Substitutions in a nanobody designed against an N-6 DNA methylase

The target was an N-6 DNA methylase from Intestinibacter sp., possibly a single domain of it: MKLSEEVKNKIIEILDSQEFKSNLYEGLTEEKRKELGQFYTPGKLCIQMIEKFDCDSLSNKNILDPTCGSGNLLIACLIAGADSDKLFGNEYDSIAVDLCRKRLNRCCDILNKPHIKDYQIHQGNALGKWCLTDFSEEYLTKFDPQYIDDENYINNKQKQVSLF

The starting nanobody, numbered sequentially rather than by an antibody scheme: QVQLQESGGGLVQAGGSLRLSCAASGNISSLNIMGWYRQAPGKEREFVAGINRGGSAKYADSVKGRFTISRDNAKNTVYLQMNSLKPEDTAVYYCAVANITVSGLIITQIYWGQGTQVTVSS

The two are predicted to dock like this:
Amino acid sequence: MKLSEEVKNKIIEILDSQEFKSNLYEGLTEEKRKELGQFYTPGKLCIQMIEKFDCDSLSNKNILDPTCGSGNLLIACLIAGADSDKLFGNEYDSIAVDLCRKRLNRCCDILNKPHIKDYQIHQGNALGKWCLTDFSEEYLTKFDPQYIDDENYINNKQKQVSLF
Amino acid sequence: QVQLQESGGGLVQAGGSLRLSCAASGNISSLNIMGWYRQAPGKEREFVAGINRGGSAKYADSVKGRFTISRDNAKNTVYLQMNSLKPEDTAVYYCAVANITVSGLIITQIYWGQGTQVTVSS
């Protein structure tokens, strides 16, 4: 899909801002901030990833990042027109989970969109049995990664993450 | 961009059987899940059964052992064999297809059928 220059500029502006890069991370040790910063996806890379999607719009689509970190790609999707109640993430690191929720909700405030629910960002294994349980309880449609062969999907996702 | 055509609903006596069919056409992704949901009057739509392209199936607890989901990948058609039907199974049954795209994210578009009425008389 093609993003307008206005949308691209807003993604970069928000993700490169002091608030989103630093202030929402206050209270963390320097070691933890450095660790989380290793997985910080730059706004330009988020734009490139979104523009590779074979769709005209992110509206009315369920979007899952199974290794979402502190949420940069989900935030970029939200700015690009995704519905805030249809964004989902999974992350092992409980501190990153909390940051992802806070940063997404701050972006929702900026965009005048409803806040996400806590269950939309899950702490745990990327594509294990949790994804089956939590999505089935809070989703009207039963989308279940177990149906895709979890082992094969996990291997493909890990390869994609290593390229960034 | 996906159209769903359901068939096989109707009226049946308790203990009876029905087979639902749903043919999908249009732009169906190479990764997809087909399934059935149902909605009784005054209730929310609930999951009944789902099946992936490899034939792995999942069922709601209320229908396990009585219902069987299957699919024909060549026809993009999903089936629901419903045995030992109970009055509690009375609902509008909806076919669903989830188109799945994987490119750093999992992006899902859900398509719904118009529904077919199943009525189980006591």
């Amino acid at each position: 899909m093609k993003l307008s220059e206005e949308v691209k500029n807003k993604i970069i502006e928000i993700l490169d801002s002091q608030e989103f890069k630093s202030n929402l991370y206050e209270g963390l040790t320097e070691e933890k901030r450095k660790e989380l910063g290793q997985f910080y996806t730059p706004g330009k890379l988020c734009i490139q990833m979104i523009e590779k999607f074979d769709c005209d719009s992110l509206s009315n689509k369920n979007i899952l990042d199974p290794t979402c970190g502190s949420g940069n790609l989900l935030i970029a999707c939200l700015i690009a027109g995704a519905d805030s109640d249809k964004l989902f993430g999974n992350e092992y690191d409980s501190i990153a989970v909390d940051l992802c929720r806070k940063r997404l909700n701050r972006c929702c405030d900026i965009l005048n969109k409803p806040h996400i629910k806590d269950y939309q960002i899950h702490q745990g294994n990327a594509l294990g049995k949790w994804c089956l349980t939590d999505f089935s309880e809070e989703y009207l449609t039963k989308f279940d990664p177990q149906y895709i062969d979890d082992e094969n999907y996990i291997n493909n996702k890990q390869k994609q993450v290593s390229l960034f | 961009q996906v159209q769903l055509q359901e068939s096989g609903g109707g009226l049946v006596q308790a203990g009876g059987s029905l087979r639902l069919s749903c043919a999908a056409s249009g732009n169906i992704s190479s990764l997809n899940i087909m399934g059935w949901y149902r909605q009784a009057p005054g209730k929310e739509r609930e999951f009944v059964a789902g099946i992936n392209r490899g034939g792995s199936a999942k069922y709601a607890d209320s229908v396990k052992g009585r219902f069987t989901i299957s699919r024909d990948n060549a026809k993009n058609t999903v089936y629901l064999q419903m045995n030992s039907l109970k009055p509690e199974d009375t609902a509008v049954y909806y076919c669903a297809v989830a188109n799945i795209t994987v490119s750093g994210l999992i992006i899902t578009q859900i398509y719904w059928g118009q529904g077919t009425q199943v009525t189980v008389s006591s």

None of these binders was made or assayed; all structures and effects on binding are predictions.

The first mutant combined G50M in CDR2 with I100M and I106W in CDR3, and was computed to be strongly unfavorable. Ile100 had rested against target Ile148, while Ile106 had formed a backbone hydrogen bond with target Leu64 and packed against that residue and target Tyr153. The mutant had no reliable binding pose, so the cause could not be traced.

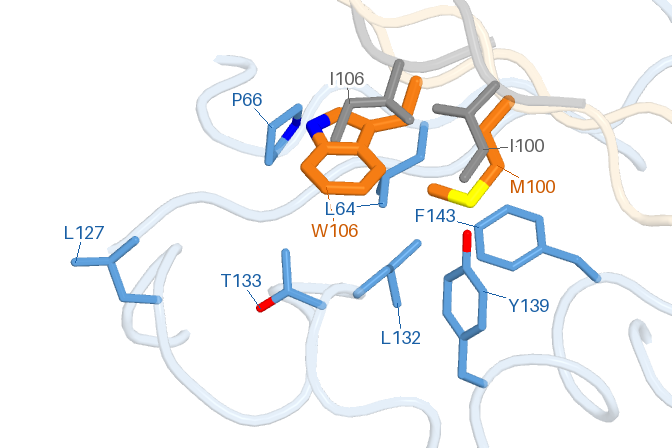
I106W and I100M near target Leu64, Leu132 and Phe143, with old side chains gray, new ones orange and target residues blue. Throughout, dashed lines are the polar contacts of just the one model drawn; the discussion ignores those that don't recur across predictions.

V102Y, I106W and I107F, all in CDR3, were together predicted to be very harmful. Val102 had made no lasting contact, but Ile107 had lain against target Phe53, Lys61 and Ile63. Again no dependable pose emerged. Aromatic rings may have crowded the stretch around positions 106 and 107, and the starting design was kept.

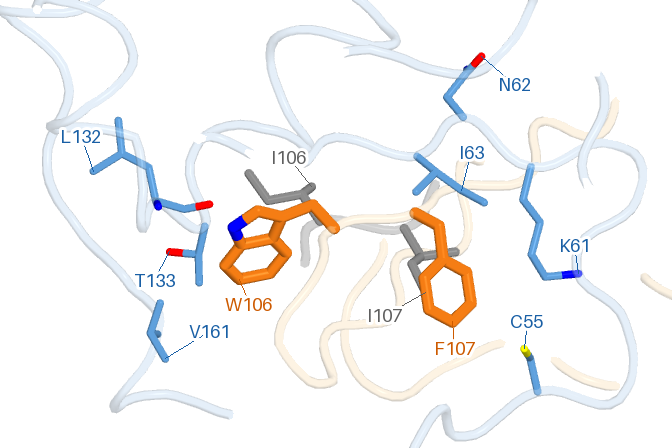
I106W and I107F near target Lys61, Asn62, Ile63 and Leu132.

A mutant carrying K58N in CDR2 with A98T and G104R in CDR3 was computed to be favorable. Gly104 had only grazed the target, whereas Arg104 formed a salt bridge with target Asp65, hydrogen-bonded to the backbone of target Thr67 and packed against target Leu73. Arginine suits such a site, pairing a charged tip with a long nonpolar stem. As the pose shifted, position 58 lost its salt bridge to target Asp144, and Thr98 made no steady contact. Arg104 was the likeliest source of the gain, though it was not tested alone. This mutant became the current lead.

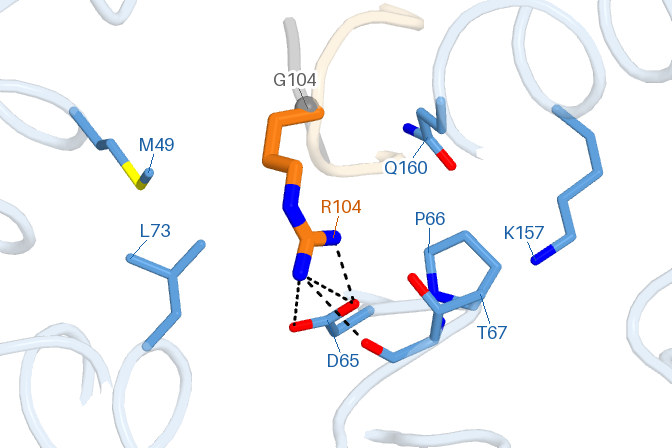
G104R near target Asp65, Thr67 and Leu73.

I110T in CDR3 was predicted to be harmless, leaving the design about level. Ile110 had made no steady contact and Thr110 merely brushed target Phe135, suggesting that little depended on this side chain. The substitution was not adopted here.

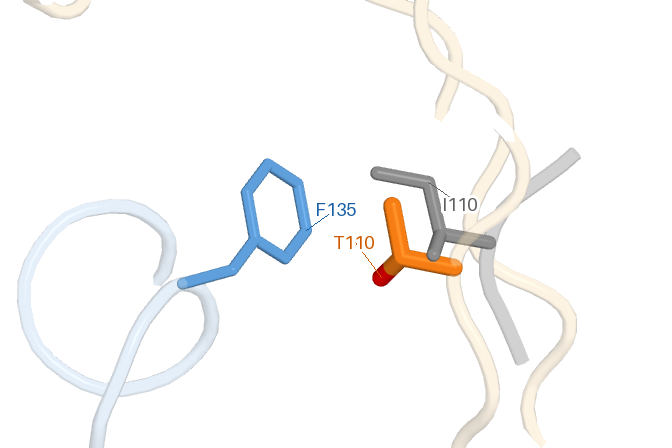
I110T beside target Phe135.

The combination of G50A and N58G in CDR2 with L105T in CDR3 was computed to be unfavorable. The CDR2 positions had little target contact to lose. Leu105, however, had nestled among target Phe53, Ile63, Asp65 and Leu73. Thr105 touched target Leu64 in place of Ile63, and Arg104 lost its packing on target Leu73. The shorter, more polar threonine probably filled this largely hydrophobic site less well.

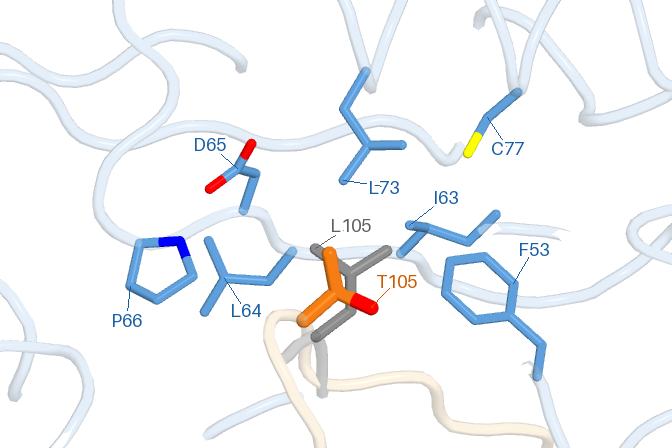
L105T among target Phe53, Ile63, Leu64, Asp65 and Leu73.

A57S in CDR2 was computed to be neutral. Neither alanine nor serine engaged the target, and the current lead was retained.

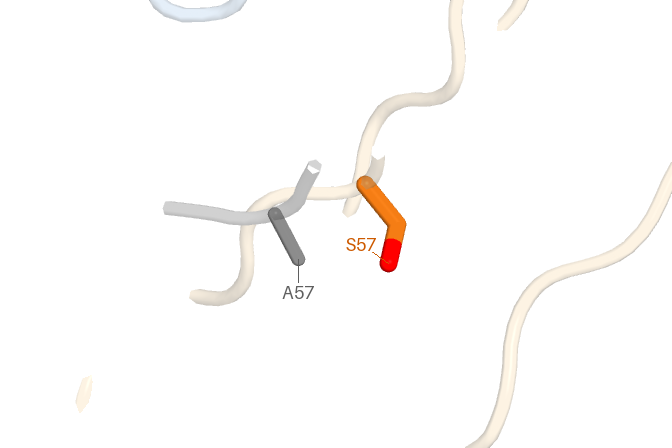
A57S, with no target residue near enough to be drawn.

For L31H and N32G in CDR1 with L105N in CDR3, the predicted effect was very harmful. Of the replaced residues, only Leu105 had held a steady contact. Putting a polar amide in its nonpolar site was a plausible cause, but the mutant gave no trustworthy pose to confirm this.

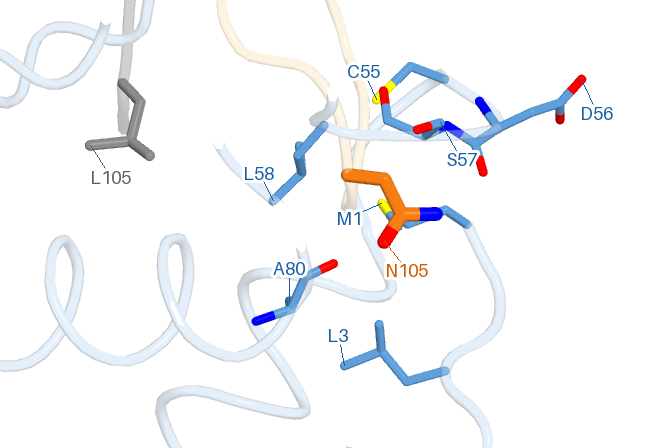
L105N, with the mutant laid onto the earlier design's pose, near target Cys55, Leu58 and Ala80.

Introducing tyrosines through A57Y and N58Y in CDR2 and I106Y in CDR3 was computed to be unfavorable. Neither CDR2 tyrosine found a partner. Tyr106 kept the backbone hydrogen bond and packing with target Leu64, but lacked the contact that Ile106 made with target Phe143 in the current lead. The larger ring may have fitted this surface less closely.

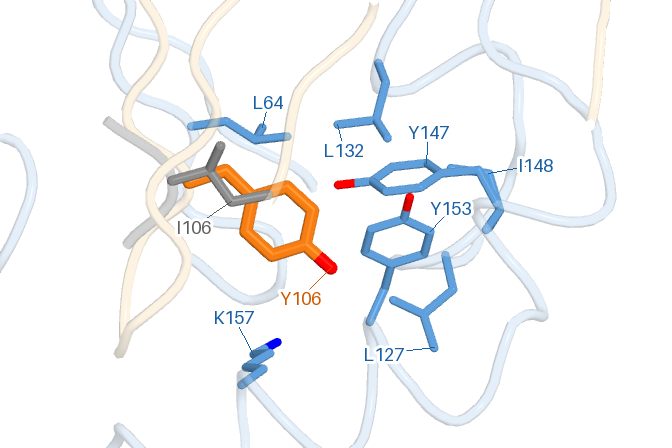
I106Y near target Leu64, Leu132 and Tyr153.

On its own, I106L in CDR3 was predicted to be harmful. Leu106 preserved both interactions with target Leu64, but packed on target Leu132 instead of Phe143, and the nanobody took up a different pose. Since leucine and isoleucine are equal in size, shape seemed to matter. Isoleucine branches next to the backbone, which favors the extended conformation needed to pair with the target strand containing Leu64.

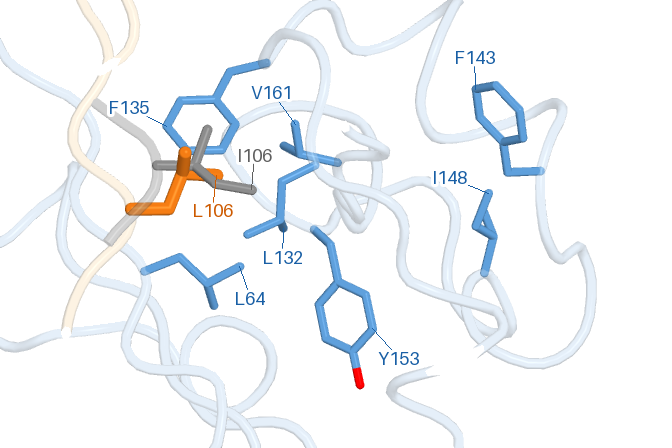
I106L near target Leu64, Leu132 and Phe143.

N32T and I33F in CDR1, together with V102I in CDR3, were computed to be unfavorable. Ile33 had lightly touched target Gln146, Tyr147 and Ile148, whereas Phe33 made no steady contact. Positions 32 and 102 stayed clear of the target. So small a change in contacts did not readily explain the result.

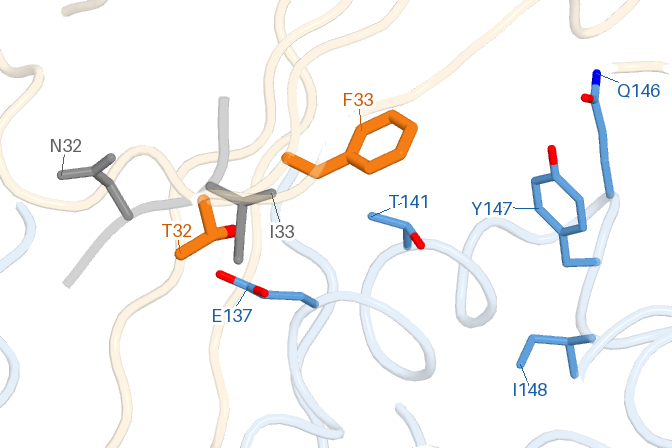
I33F and N32T near target Gln146, Tyr147 and Ile148.

The mutant with I33R in CDR1 and S103I and I106T in CDR3 was predicted to be severely harmful, and could not be placed on the target with confidence. Threonine retains the branching of Ile106 but offers less nonpolar surface to target Leu64 and Phe143, which may have contributed. The new charge at 33 or the extra bulk at 103 could also have been responsible.

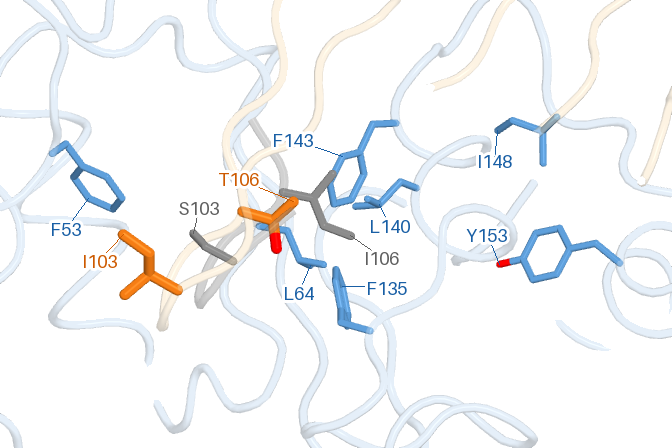
I106T and S103I near target Phe53, Leu64 and Phe143.

The single CDR3 substitution L105Y was computed to be strongly unfavorable. Leu105 had packed against target Phe53, Ile63, Asp65 and Leu73, and with tyrosine there no convincing pose remained. Together with the threonine and asparagine mutants, this suggested a site that needed a nonpolar side chain of about leucine's size.

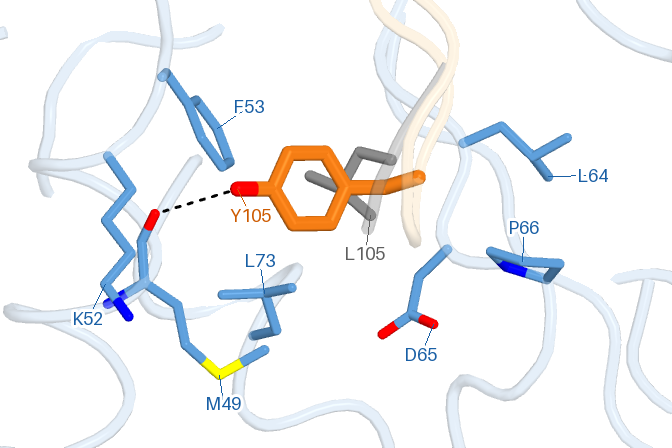
L105Y near target Phe53, Asp65 and Leu73.

L31V in CDR1 was predicted to be harmless but no improvement. Neither side chain made a lasting target contact, and the current lead kept its leucine.

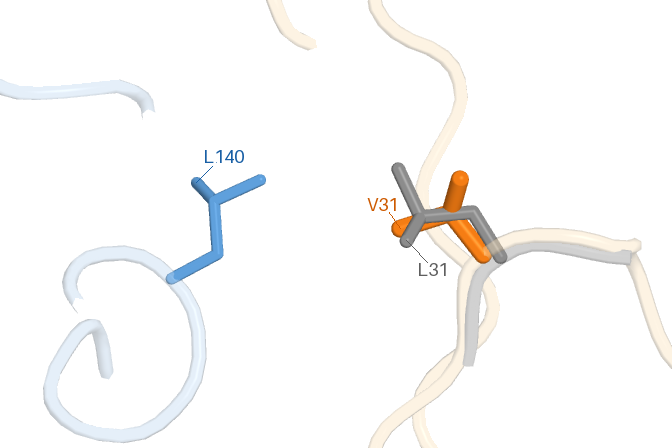
L31V near target Leu140, with the old binder laid onto the new pose.

Combining S56T in CDR2 with S103F and T108N in CDR3 was computed to be highly unfavorable. The serines had made no steady contacts, while Thr108 had formed a backbone hydrogen bond with target Asn62 and packed on target Phe143. No reliable pose was found. Asparagine is less suited to a strand than threonine, and phenylalanine added considerable bulk at 103, so either might have disturbed the loop.

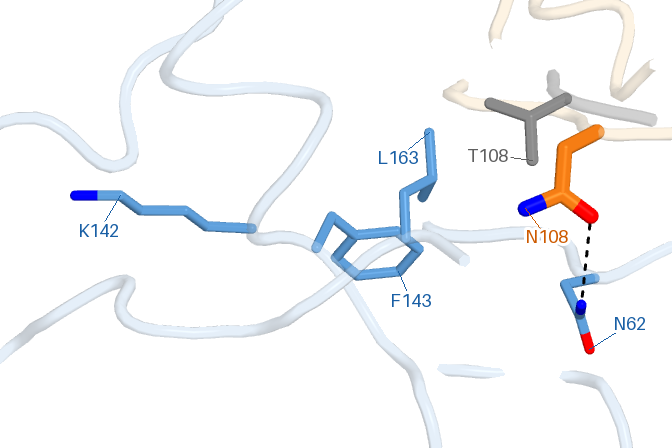
T108N near target Asn62 and Phe143.

A57T in CDR2 with T101Y and I110T in CDR3 was predicted to be helpful. Thr101 had not engaged the target, but Tyr101 packed against target Phe53, Asp54 and Cys55, a loop that its broad ring could cover. In the shifted pose, Ser103 also packed on target Phe53 and Arg104 gained a further hydrogen bond to target Thr67, although Thr108 left target Phe143. Thr57 and Thr110 made no steady contacts, and I110T alone had been neutral, so Tyr101 probably drove the gain. All three substitutions were carried into the current lead.

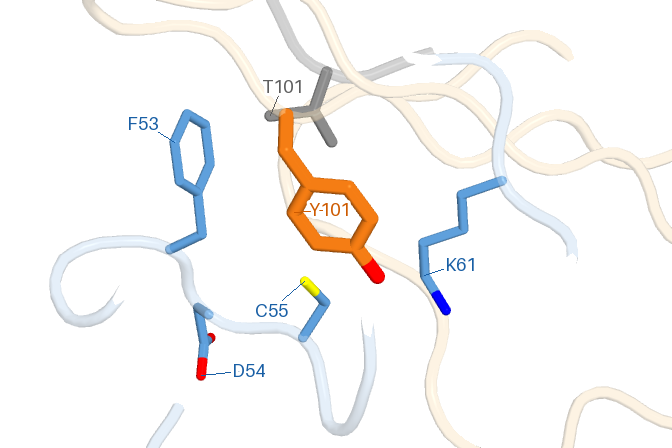
T101Y beside target Phe53, Asp54 and Cys55.

S103G in CDR3 was computed to be favorable. Ser103 had packed on target Phe53, which Gly103 only skimmed, so added contact did not account for the benefit. Glycine may have relieved crowding or let the loop turn more easily between Tyr101 and Arg104. This mutant became the current lead.

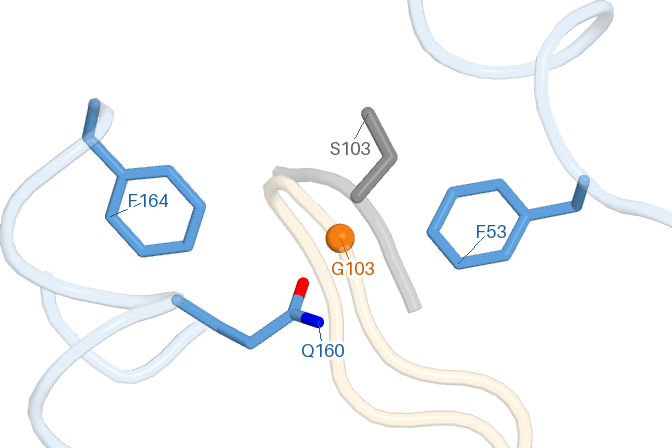
S103G near target Phe53.

A mutant with S56W in CDR2 and G103H and L105I in CDR3 was predicted to be very harmful. Trp56 did not engage the target. His103 packed against target Lys52 and Phe53, and Ile105 touched target Leu64 instead of Ile63, as Thr105 had. Meanwhile, Arg104 lost a hydrogen bond to target Thr67 and its packing on target Leu73. Bulk at 103 or altered branching at 105 may have displaced the arginine between them.

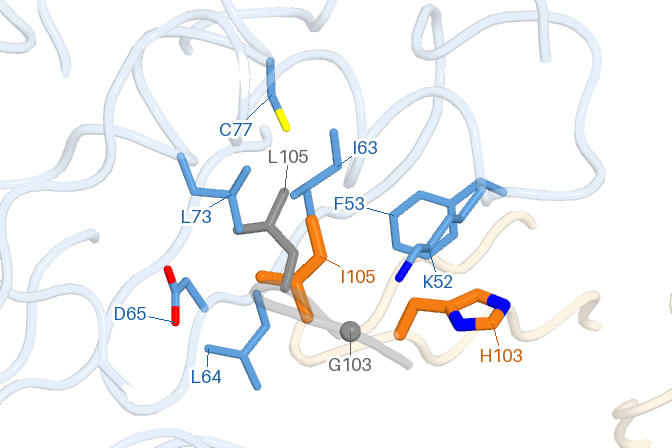
L105I and G103H near target Lys52, Phe53, Ile63 and Leu73.

L31G in CDR1, N52F in CDR2 and G103T in CDR3 were jointly computed to be strongly unfavorable. In the current lead Leu31 had come to rest on target Tyr153, a contact that glycine lost, while Phe52 gained none. Thr103 packed on target Phe53, but Tyr101 lost its own contact with that residue and Leu105 lost target Ile63. A side chain at 103 again appeared to unsettle its neighbors, though its effect was not isolated.

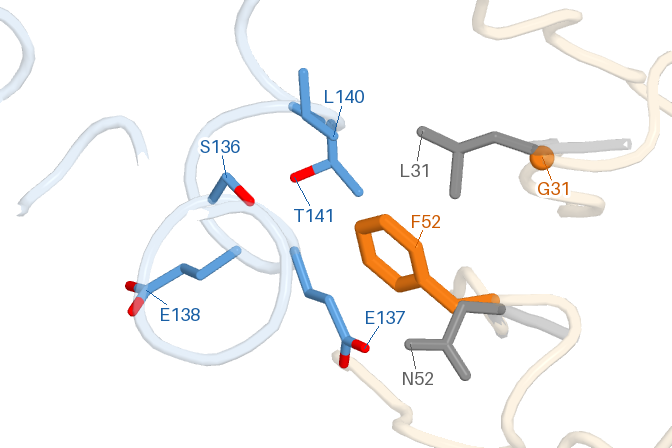
N52F and L31G near target Glu137, Leu140 and Thr141, with the old binder laid onto the new pose.

The best design overall was the S103G mutant, which carried A57T, K58N, A98T, T101Y, S103G, G104R and I110T. It was computed to be far more favorable than the start, with a confidently modelled interface. Its sequence was: QVQLQESGGGLVQAGGSLRLSCAASGNISSLNIMGWYRQAPGKEREFVAGINRGGSTNYADSVKGRFTISRDNAKNTVYLQMNSLKPEDTAVYYCAVTNIYVGRLIITQTYWGQGTQVTVSS

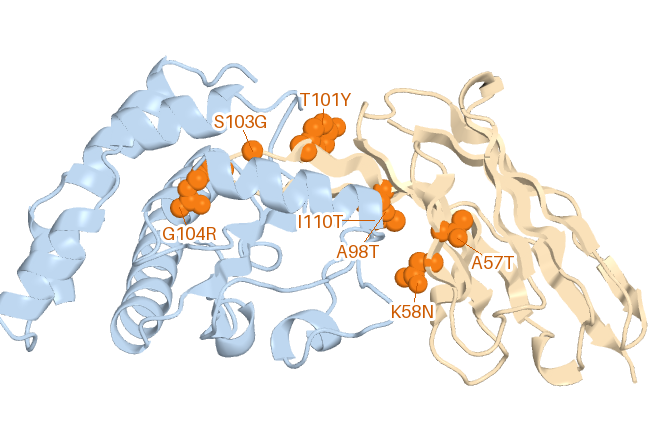
The whole final complex, with the target pale blue, the binder pale orange and side chains that differ from the start as orange spheres.

The predictions favored a binder that gripped this target mainly through CDR3. The backbones of Ile106 and Thr108 paired with the target strand at Leu64 and Asn62, and Gln109 packed against target Asn60 and Lys61, hydrogen-bonding to the latter. Aliphatic side chains supplied the packing: Leu105 on target Phe53, Ile63 and Leu73, Ile106 on target Leu64 and Leu132, and Ile107 on target Phe53, Lys61 and Ile63. The preferred design also had an aromatic ring at 101 over target Phe53 to Cys55, glycine at 103, and arginine at 104 to reach target Asp65 and Thr67 while lying against target Met49 and Leu73. Outside CDR3, Leu31 rested on target Tyr153, and CDR2 made no steady contact.

Modest substitutions at 57 and 110 were tolerated. The predictions argued against tyrosine at 105 and even the conservative leucine at 106. Less directly, since the evidence came from combined substitutions, they discouraged polar or differently branched residues at 105, aromatic or polar ones at 106, and anything larger than serine at 103.